# Mutating an antibody Fv against NAD kinase

The target is NAD kinase (nadK) from Syntrophomonas wolfei subsp. wolfei.

Target sequence (residues cited without a prefix): MKIILVNNRFKENTEKKAQEIAGQLSALNVEVIIDNGLDEPYAGTVDFIMVLGGDGTMLRAARRYGQRAIPVLGVNMGTVGFLSNIEINELAEYLPLILREEYSLEARMMLEVAVFQQQSLLTRVFCLNELLLRSNSPRMLSFALEISGQKLEPYRGDGLIVSTTTGSTAYSLSAGGPIADPQLDAFIVTPVASHIINKRPLVVSPEREISLHLLEEREAIIGIDGQIKMDFGAENRVLIKRAPHPLLMVNLKAKPFFTSIDRSLQRQ

Starting Fv (heavy chain H: and light chain L:, each numbered sequentially): VH: QVQLVESGGGVVQPGRSLRLSCTASGFTFSNYGVHWVRQAPGKGLEWVAAISYEGSNKYYAESVKGRFTISRDNSKNILFLQMDSLRLEDTAVYYCAKDHFWFGRSSYGMDVWGQGTLVTFSS VL: DIQMTQSPSSVSASVGDRVTITCRASQGISSWLAWYQQKPGKAPKLLIYAARSLQSGVPSRFSGSGSGSDFTLTISSLQPEDFATYYCQQANSYPLTFGGGTKVEHK

Predicted complex (target, then binder):
């Protein structure tokens, strides 16, 4: 059995704990690859991914490995989040179940984001939470949103968020979007500081194709999961689809989504 | 240089057929919706037909529906207009034009036009 | 079909004049309107799209305004090269439709 152990080397406790867990797994004849974010993603065949850390570490793991149909387990290291399934102090209890593959999987929709410069593909990335288009200057943006080739009234404001249902509790929520059940597949399209009266968040079928481009020359940024940034201008267009593969999240311990929303929101 | 060049116009008899071609160069043709627009002598512009960038959606003015067929060959960068059952009122200069924005299933206006090809009738 | 009514049909003007051309749609078209300039024997040239967005290379003396059903093209100070015919075109829905044109000519 070969496992990737994903951590964030800049978190004081996660690197030390990753070494401890790698040692325990090696003692059980499990081959361990540590991904601390410094090197290219491991390209070889693996059976399981264990993410040590909070939601940010899970987002990176999803971008690196989410399209490979590998089970991914979130292990909480003490920070409250939405994407962990078990606590670090419970890992020894659940490890036999992991090794015997006695767990269920929950599929989480991901975005496929293609950014073009004029006629050429500049980059393609996959993300778990959202794409953000925002102004990078004091001036607001004027931009077009197309949903499966259908133009909506032009947007004017600071930007737009296109999120998954998993991303509904992230930046989309802060911008006024709804909380969505992460078991649903959908796009959530949330305006950011819109100047157009009655621009409301939209919930859109995952079968739709979403396209964004500027109507006037302005400095803008595309943000991916709050962790990747790209310049975006009048010569660019972004195309968003449902990614070919969902993130396969491991479920060892029942985690009531709706109860945890209330606690998370109250702590803010 | 972004360019569209029409060909295939000429003098025909009413009720006959004619096929117009438009050759594109200087841009990725397969990324753009394209249109035919006509202008009768001394008259205004009339939109005729459009085809989406991948060729799956085709739209026609009511005056030509059932008689004209728009098509494209993205491998050769050519737009076509097959004009059947021609009438005297089809006399015009025919322009091809590309959508301003790429992935054009929806038009924002047409930013590059050809110089046109004339279709007229013999007596 | 969405009918586009353009007025006036012609304007006599002098260099330096402010010229205003109007276009009315028979139903709401949001902001999806384009303006074109055409000189005799030439293909049309796109000036404005999405009602107010200026096409690259078009001088800033041209401006567009309006939304819904009523739209205006303004030339703030007419230049000699601006004597031409101007067309509006709705791009809201197929079939696309043009206005009848406005000829701007020497006084």
């Amino acid at each position: 059995m070969k496992i990737i152990l994903v951590n964030n080397r800049f978190k004081e406790n996660t690197e030390k704990k990753a070494q401890e867990i790698a040692g325990q797994l090696s003692a059980l004849n499990v081959e361990v690859i540590i991904d601390n974010g410094l090197d290219e993603p491991y390209a070889g065949t693996v059976d399981f991914i264990m993410v040590l850390g909070g939601d940010g570490t899970m987002l990176r793991a999803a971008r690196r490995y989410g399209q490979r149909a590998i089970p991914v387990l979130g292990v909480n290291m003490g920070t409250v989040g939405f994407l962990s399934n078990i606590e670090i102090n419970e890992l020894a209890e659940y490890l036999p179940l992991i090794l015997r593959e006695e767990y269920s999987l929950e599929a989480r929709m991901m975005l496929e984001v293609a950014v073009f410069q004029q006629q050429s593909l500049l980059t393609r990335v996959f993300c778990l939470n959202e794409l953000l288009l925002r102004s990078n200057s004091p001036r607001m943006l004027s931009f077009a949103l197309e949903i499966s080739g259908q133009k909506l009234e032009p947007y004017r404001g600071d930007g737009l968020i296109v999120s998954t249902t998993t991303g509904s509790t992230a930046y989309s929520l802060s911008a006024g979007g709804p909380i969505a059940d992460p078991q649903l597949d959908a796009f959530i399209v949330t305006p950011v500081a819109s100047h157009i009266i009655n621009k409301r968040p939209l919930v859109v079928s995952p079968e739709r194709e979403i396209s964004l481009h500027l109507l006037e020359e302005r400095e803008a940024i595309i943000g991916i999961d709050g962790q990747i940034k790209m310049d975006f201008g009048a010569e660019n267009r972004v195309l968003i689809k449902r990614a070919p593969h969902p993130l396969l999240m491991v479920n060892l311990k029942a985690k009531p989504f709706f109860t945890s929303i209330d606690r998370s929101l109250q702590r803010q | 240089q972004v360019q569209l060049v029409e060909s295939g116009g000429g003098v025909v008899q009413p009720g006959r057929s004619l096929r117009l071609s438009c050759t594109a160069s200087g841009f990725t043709f397969s990324n753009y919706g394209v249109h035919w627009v006509r202008q009768a002598p001394g008259k205004g512009l009339e939109w005729v037909a459009a085809i989406s960038y991948e060729g799956s959606n085709k739209y026609y003015a009511e005056s030509v529906k059932g008689r004209f067929t728009i098509s494209r060959d993205n491998s050769k960068n050519i737009l076509f207009l097959q004009m059947d059952s021609l009438r005297l009122e089809d006399t015009a200069v025919y322009y091809c034009a590309k959508d301003h924005f790429w992935f054009g299933r929806s038009s924002y206006g047409m930013d590059v036009w050809g110089q046109g090809t004339l279709v007229t009738f013999s007596s | 079909d969405i009918q586009m009514t353009q007025s006036p049909s012609s304007v006599s003007a002098s260099v330096g004049d402010r010229v205003t051309i109007t276009c009315r749609a028979s139903q709401g078209i949001s902001s999806w309107l384009a303006w074109y300039q055409q000189k005799p024997g030439k293909a049309p040239k796109l000036l404005i799209y999405a009602a107010r967005s200026l096409q690259s290379g078009v001088p800033s003396r041209f401006s567009g305004s309006g939304s819904g059903s009523d739209f205006t093209l303004t030339i703030s100070s007419l230049q000699p090269e601006d004597f031409a015919t101007y067309y509006c075109q709705q791009a809201n829905s197929y079939p696309l439709t043009f206005g009848g044109g406005t000829k701007v000519e020497h006084k």

Every structure and binding change here is computed, and none is confirmed by measurement.

## Mutant 1

Is a mutant combining H:serine 30 to tyrosine, H:phenylalanine 101 to leucine and H:glycine 104 to serine likely to gain or lose affinity?

Prediction: Likely to gain affinity. It becomes the incumbent, the best design so far and the base for further mutations.

The starting Fv has no reliable placement on the target. Now, in CDR-H3, H:Leu101 rests against His213 and Arg237, while H:Ser104 hydrogen-bonds to Glu146, whose carboxylate suits a hydroxyl partner. H:Tyr30 in CDR-H1 makes no lasting contact. No single mutation can take the credit.

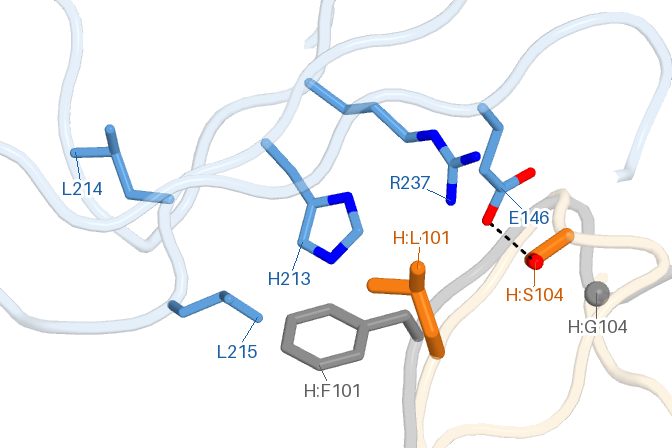
H:phenylalanine 101 to leucine and H:glycine 104 to serine, old side chains gray and new orange, with target Glu146, His213 and Arg237 in blue. Here and below, any dashes link polar atoms that lie close in one sampled model; the text follows the consensus of the predictions, so the two can differ.

## Mutant 2

Do H:tyrosine 30 to serine, H:serine 104 to glycine and H:arginine 105 to tryptophan favour binding or disfavour it?

Prediction: They strongly disfavour it.

Glycine removes the hydroxyl that bonds to Glu146, and a bulky ring replaces H:Arg105, which only grazes Gly149. The mutant cannot be placed reliably, so the damage is hard to trace.

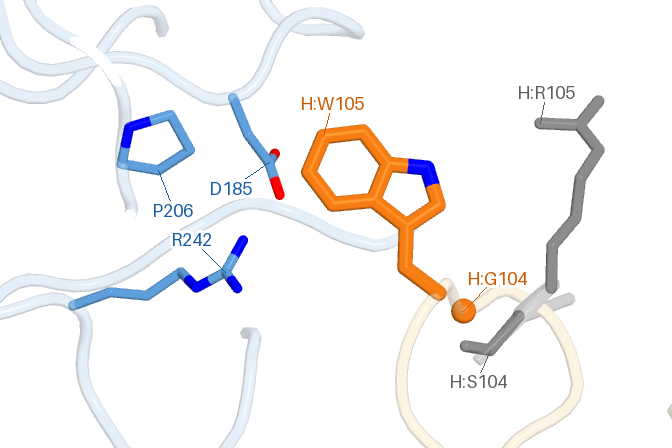
H:arginine 105 to tryptophan and H:serine 104 to glycine near Asp185, Pro206 and Arg242, with the old binder overlaid on the new pose.

## Mutant 3

Tighter or looser binding after H:tyrosine 32 to phenylalanine and L:serine 53 to threonine?

Prediction: Much looser.

In the incumbent, H:Tyr32 in CDR-H1 hydrogen-bonds to Gln119, and L:Ser53 in CDR-L2 to the Leu215 backbone. One loses a hydroxyl and the other gains a methyl. No dependable complex emerges to explain why such small changes cost so much.

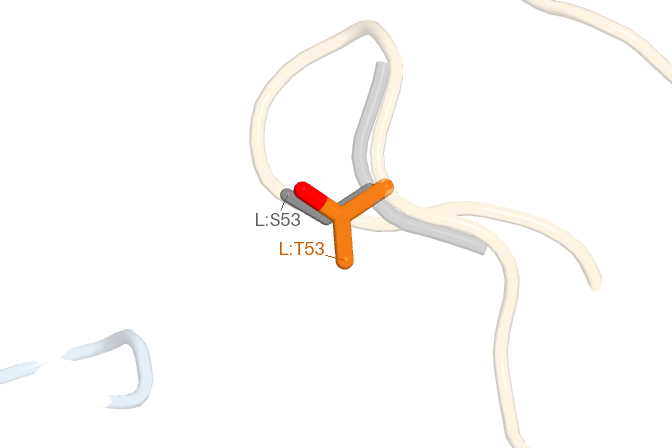
L:serine 53 to threonine, with the old binder overlaid on the new pose and no target residue nearby.

## Mutant 4

In the model, do H:threonine 28 to lysine, H:tyrosine 30 to serine and H:serine 104 to glycine tighten or loosen the complex?

Prediction: They loosen it greatly.

Neither H:Thr28 nor H:Tyr30 holds the target in the incumbent, making the lost H:Ser104 bond to Glu146 a plausible cause. The mutant has no trustworthy pose to check this against.

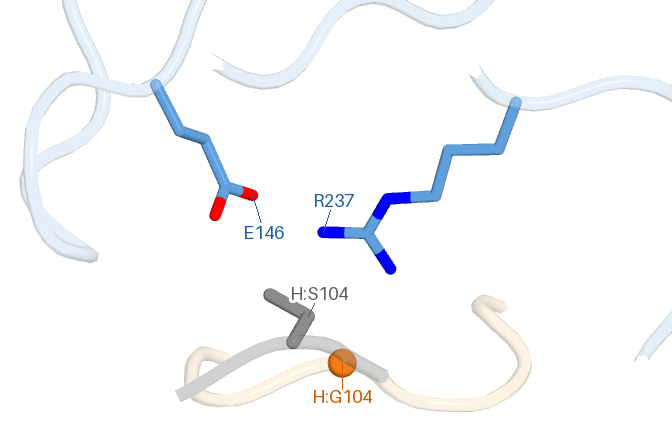
H:serine 104 to glycine, with Glu146 and Arg237.

## Mutant 5

Is affinity likely to rise or fall with H:tyrosine 30 to serine, H:serine 104 to glycine and H:serine 106 to aspartate?

Prediction: It probably falls, though this is uncertain.

H:Asp106 replaces serine's hydrogen bond to Lys151 with a salt bridge, but H:Gly104 gives up Glu146. The pose shifts, moving H:Leu101 off His213 and H:Trp102 from Gln118 and Gln119 to Ser211 and Leu239. The new charge pair may not repay these losses.

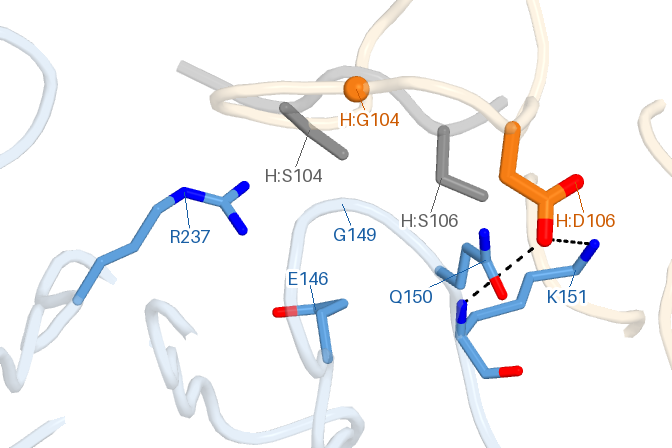
H:serine 106 to aspartate and H:serine 104 to glycine, with Glu146, Gly149, Gln150 and Lys151.

## Mutant 6

Do H:tyrosine 32 to phenylalanine and H:glycine 55 to alanine favour binding or disfavour it?

Prediction: They slightly favour it, and both join the incumbent.

H:Phe32 lies against Gln119 where tyrosine makes a hydrogen bond, so a plain ring seems sufficient. H:Ala55 in CDR-H2 has no stable contact. Losing the tyrosine hydroxyl therefore cannot alone explain mutant 3.

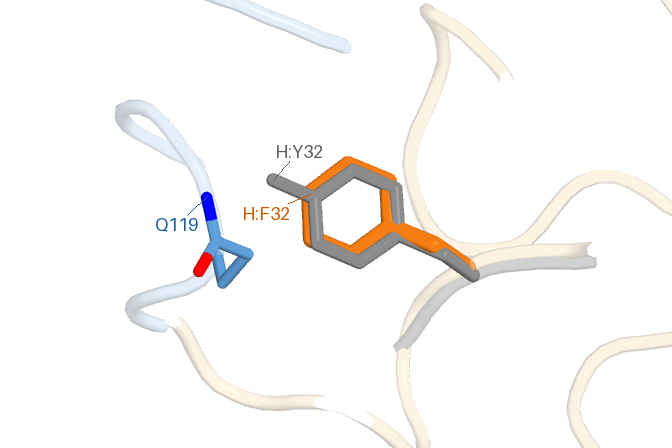
H:tyrosine 32 to phenylalanine, with Gln119.

## Mutant 7

Tighter or looser binding after H:phenylalanine 103 to histidine, L:tryptophan 32 to glutamate and L:alanine 91 to glutamine?

Prediction: Far looser.

In the incumbent, H:Phe103 meets Phe116 and Gln119, while L:Trp32 in CDR-L1 covers Lys151, Leu152, Pro154 and Leu215. The backbone of L:Ala91 in CDR-L3 bonds to Lys151. The mutant finds no convincing pose, perhaps because polar replacements sacrifice broad hydrophobic packing.

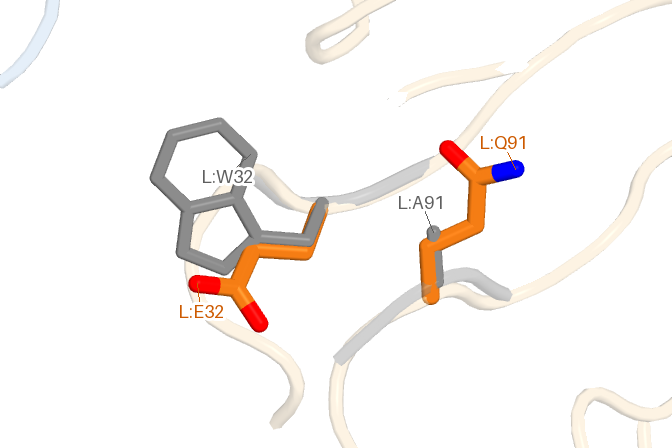
L:tryptophan 32 to glutamate and L:alanine 91 to glutamine, with the old binder overlaid on the new pose and no target residue nearby.

## Mutant 8

Do H:valine 34 to methionine, H:alanine 55 to glycine and L:serine 53 to threonine tighten or loosen the modelled complex?

Prediction: Neither, so the incumbent stays.

Neither heavy-chain position engages the target steadily. L:Thr53 only brushes Leu215, losing serine's hydrogen bond, and L:Ala50 also leaves Leu215. These contacts appear dispensable here.

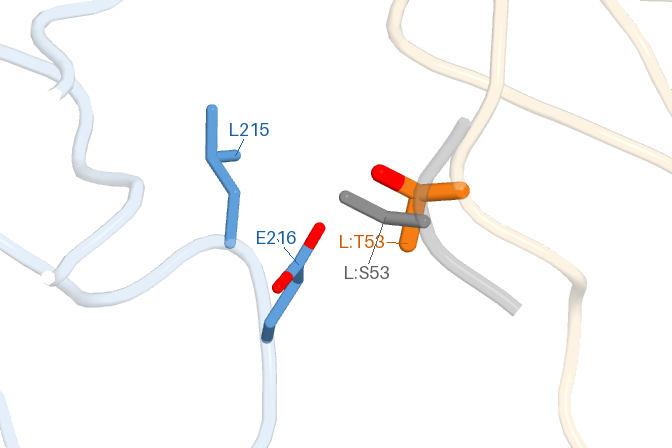
L:serine 53 to threonine, with Leu215 and Glu216.

## Mutant 9

Is H:valine 34 to methionine alone likely to raise or lower affinity?

Prediction: Likely neither; affinity probably holds.

This CDR-H1 position stays out of steady contact. Elsewhere, H:Phe103 trades Gln119 packing and its backbone bond to Arg237 for contact with Leu239, apparently at little net cost.

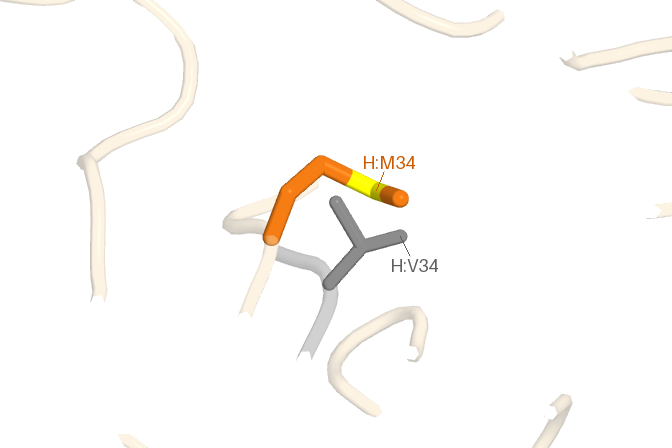
H:valine 34 to methionine, with no target residue nearby.

## Mutant 10

Do H:leucine 101 to isoleucine, L:serine 30 to arginine and L:serine 53 to threonine favour binding or disfavour it?

Prediction: They favour it, and all three are carried forward.

H:Ile101 keeps His213 but leaves Arg237, and L:Thr53 loses the Leu215 bond. In CDR-L1, L:Arg30 exchanges Glu153 packing for a hydrogen bond to the Lys151 backbone, while L:Ser31 gains bonds to Glu153. This added hold on the target loop may outweigh the losses, which include contact between H:Trp102 and Gln118.

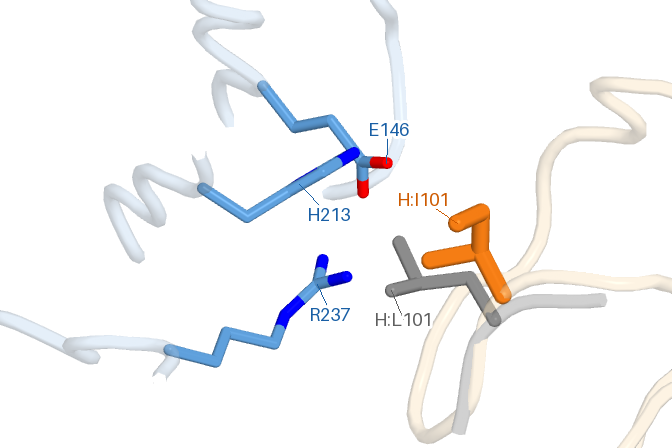
H:leucine 101 to isoleucine, with Glu146, His213 and Arg237.

## Mutant 11

Tighter or looser binding after H:tryptophan 102 to tyrosine and L:arginine 30 to serine?

Prediction: Much looser.

The pair shrinks the ring lying against Gln119 and Arg237 and removes the arginine that reaches the Lys151 backbone. Without a credible pose, neither change can be singled out.

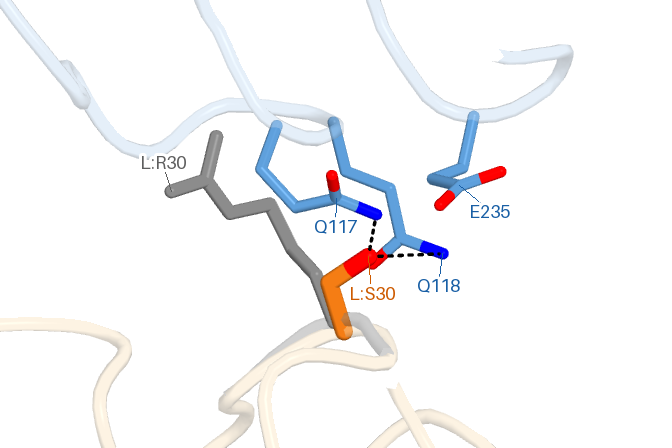
L:arginine 30 to serine near Gln117, Gln118 and Glu235, with the old binder overlaid on the new pose.

## Mutant 12

In the model, do H:tyrosine 30 to serine, H:tryptophan 102 to tyrosine and L:arginine 30 to serine tighten or loosen the complex?

Prediction: They tighten it slightly, giving a new incumbent.

H:Tyr102 keeps tryptophan's contacts, adds Phe116 and Gln118, and hydrogen-bonds to the backbones of Glu235 and Arg237. H:Arg105 gains a salt bridge with Glu209, while L:Ser30 returns to Glu153 and L:Ser31 loses its bonds there.

Only H:Ser30 separates this design from mutant 11. That position has no steady target contact, so the contacts do not explain the large gap.

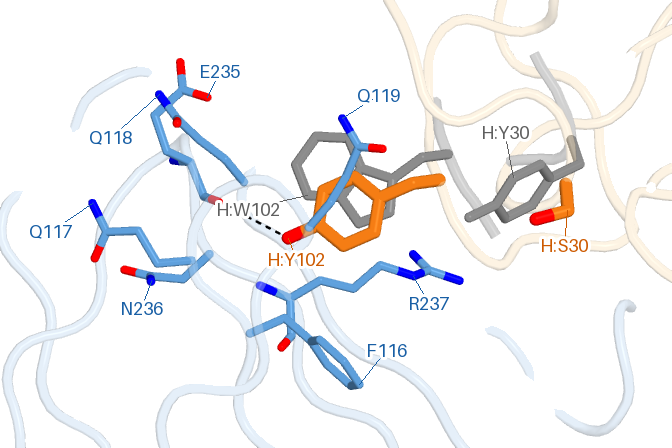
H:tryptophan 102 to tyrosine and H:tyrosine 30 to serine, with Phe116, Gln118, Gln119, Glu235 and Arg237.

## Mutant 13

Is a mutant with H:arginine 105 to asparagine and L:serine 30 to arginine likely to gain or lose affinity?

Prediction: Likely neither, and the incumbent stays.

H:Asn105 forfeits the Glu209 salt bridge and merely skims Glu146 and Gly149. L:Arg30 regains the Lys151 backbone, and L:Ser31 again bonds to Glu153. The loss and gains may cancel.

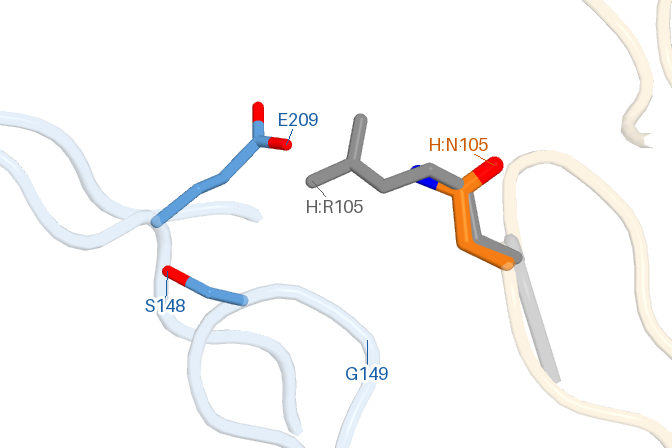
H:arginine 105 to asparagine, with Ser148, Gly149 and Glu209.

## Mutant 14

Do H:tyrosine 102 to histidine, L:serine 30 to histidine and L:alanine 91 to glutamine favour binding or disfavour it?

Prediction: They strongly disfavour it.

L:His30 adds a hydrogen bond to Glu153, and L:Gln91 keeps the backbone bond to Lys151. The smaller H:His102 bonds to the Gln118 backbone but loses Phe116, Gln119 and Glu235, while H:Ile101 and H:Phe103 lose contacts with Arg237. This suggests trouble in CDR-H3 without isolating it.

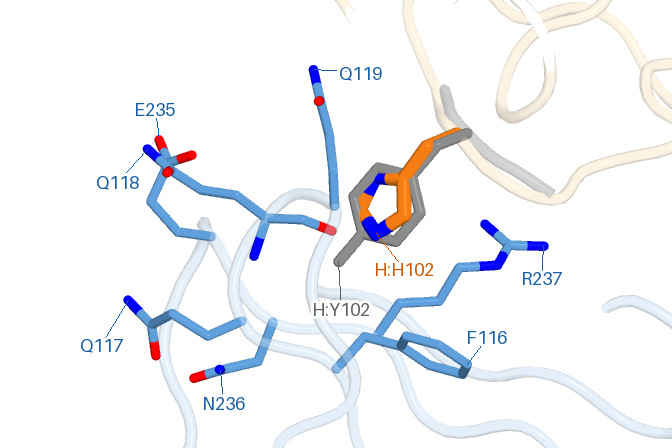
H:tyrosine 102 to histidine, with Phe116, Gln118, Gln119, Glu235 and Arg237.

## Mutant 15

Tighter or looser binding after H:valine 34 to methionine and H:alanine 55 to glycine?

Prediction: Neither, really, and the pair is not kept.

Both positions lack lasting target contacts before and after, which fits their tolerance of these swaps.

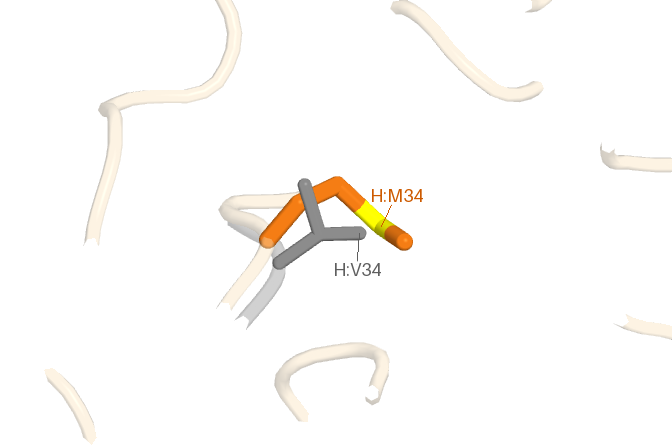
H:valine 34 to methionine, with no target residue close enough to draw.

## Mutant 16

Do H:valine 34 to methionine, H:isoleucine 101 to leucine and H:tyrosine 102 to tryptophan tighten or loosen the modelled complex?

Prediction: They loosen it.

H:Leu101 meets His213 and Arg237 as isoleucine does, and H:Met34 has no steady partner. H:Trp102 bonds to the Gln118 backbone in place of the Glu235 and Arg237 backbones, and H:Tyr108 leaves Ala144. Tyrosine's hydroxyl may suit this site better in the present background.

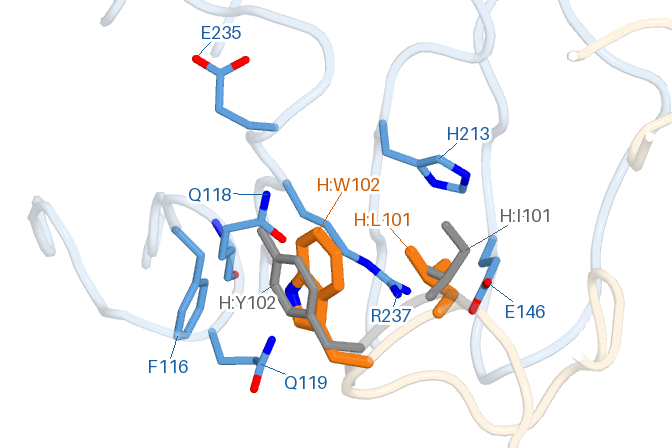
H:tyrosine 102 to tryptophan and H:isoleucine 101 to leucine, with Gln118, His213, Glu235 and Arg237.

## Mutant 17

Is affinity likely to rise or fall with H:valine 34 to methionine and H:tyrosine 102 to tryptophan?

Prediction: Likely to fall sharply.

H:Trp102 spreads onto Glu235 and Asn236 but loses Phe116 and tyrosine's side-chain hydrogen bonds. H:Ile101 slips off Arg237 and H:Phe103 off Leu239. Since H:Met34 is neutral alone in mutant 9, tryptophan is the likelier cause. The milder loss in mutant 16 suggests it fits better beside leucine.

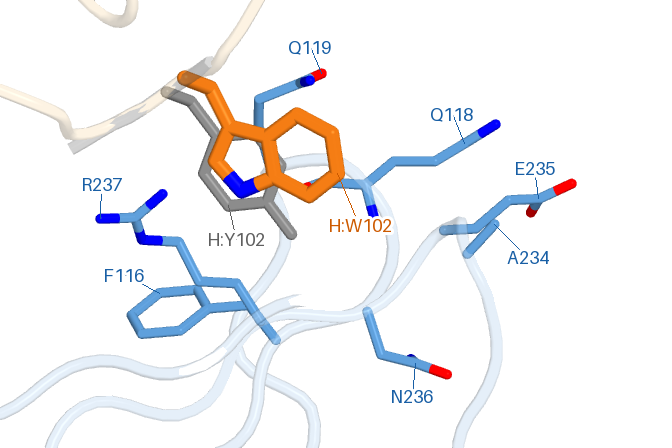
H:tyrosine 102 to tryptophan, with Phe116, Gln118, Glu235, Asn236 and Arg237.

## The resulting design

The best design is mutant 12: VH: QVQLVESGGGVVQPGRSLRLSCTASGFTFSNFGVHWVRQAPGKGLEWVAAISYEASNKYYAESVKGRFTISRDNSKNILFLQMDSLRLEDTAVYYCAKDHIYFSRSSYGMDVWGQGTLVTFSS VL: DIQMTQSPSSVSASVGDRVTITCRASQGISSWLAWYQQKPGKAPKLLIYAARTLQSGVPSRFSGSGSGSDFTLTISSLQPEDFATYYCQQANSYPLTFGGGTKVEHK

It differs from the start by H:Phe32, H:Ala55, H:Ile101, H:Tyr102, H:Ser104 and L:Thr53. Its predicted binding is far better, with moderate confidence in the modelled interface.

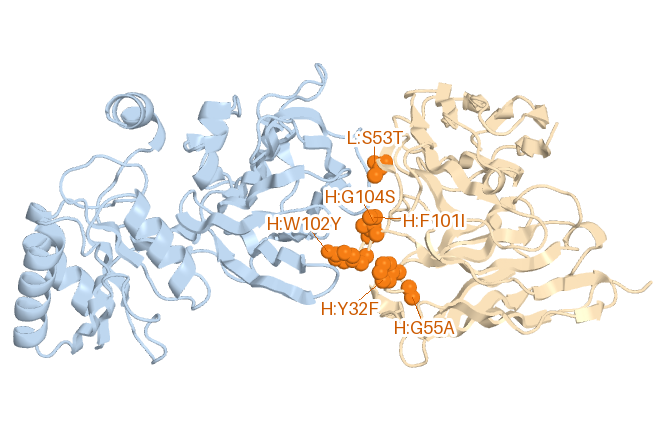
The whole final complex, target pale blue and binder pale orange, with side chains that differ from the start as orange spheres.

## What this target wants from a binder

The predictions favour a CDR-H3 that combines packing with well-placed hydroxyls. That means a branched aliphatic residue at H:101 against His213 and Arg237, phenylalanine at H:103 against Phe116 and Leu239, and serine at H:104 bonding to Glu146, as H:Tyr108 also does. At H:102 they favour tyrosine, reaching Phe116 and the Glu235 and Arg237 backbones, although it succeeds only alongside H:Ser30 in these mutants. A ring at H:32 covers Gln119.

The target loop from Lys151 to Pro154 is the other main foothold. L:Trp32 lays a broad aromatic face on it, while H:Ser106 and the backbones of H:Ser107 and L:Ala91 bond to Lys151. Arginine at H:105, facing Glu209, and arginine at L:30, facing this loop, appear to offer comparable benefits.

The predictions discourage glycine at H:104, histidine at H:102 and polar replacements for H:Phe103 and L:Trp32, though each is tested only with other mutations. Methionine at H:34 offers no predicted gain. Because even conservative swaps fare differently in different company, each is best judged in the sequence that will carry it.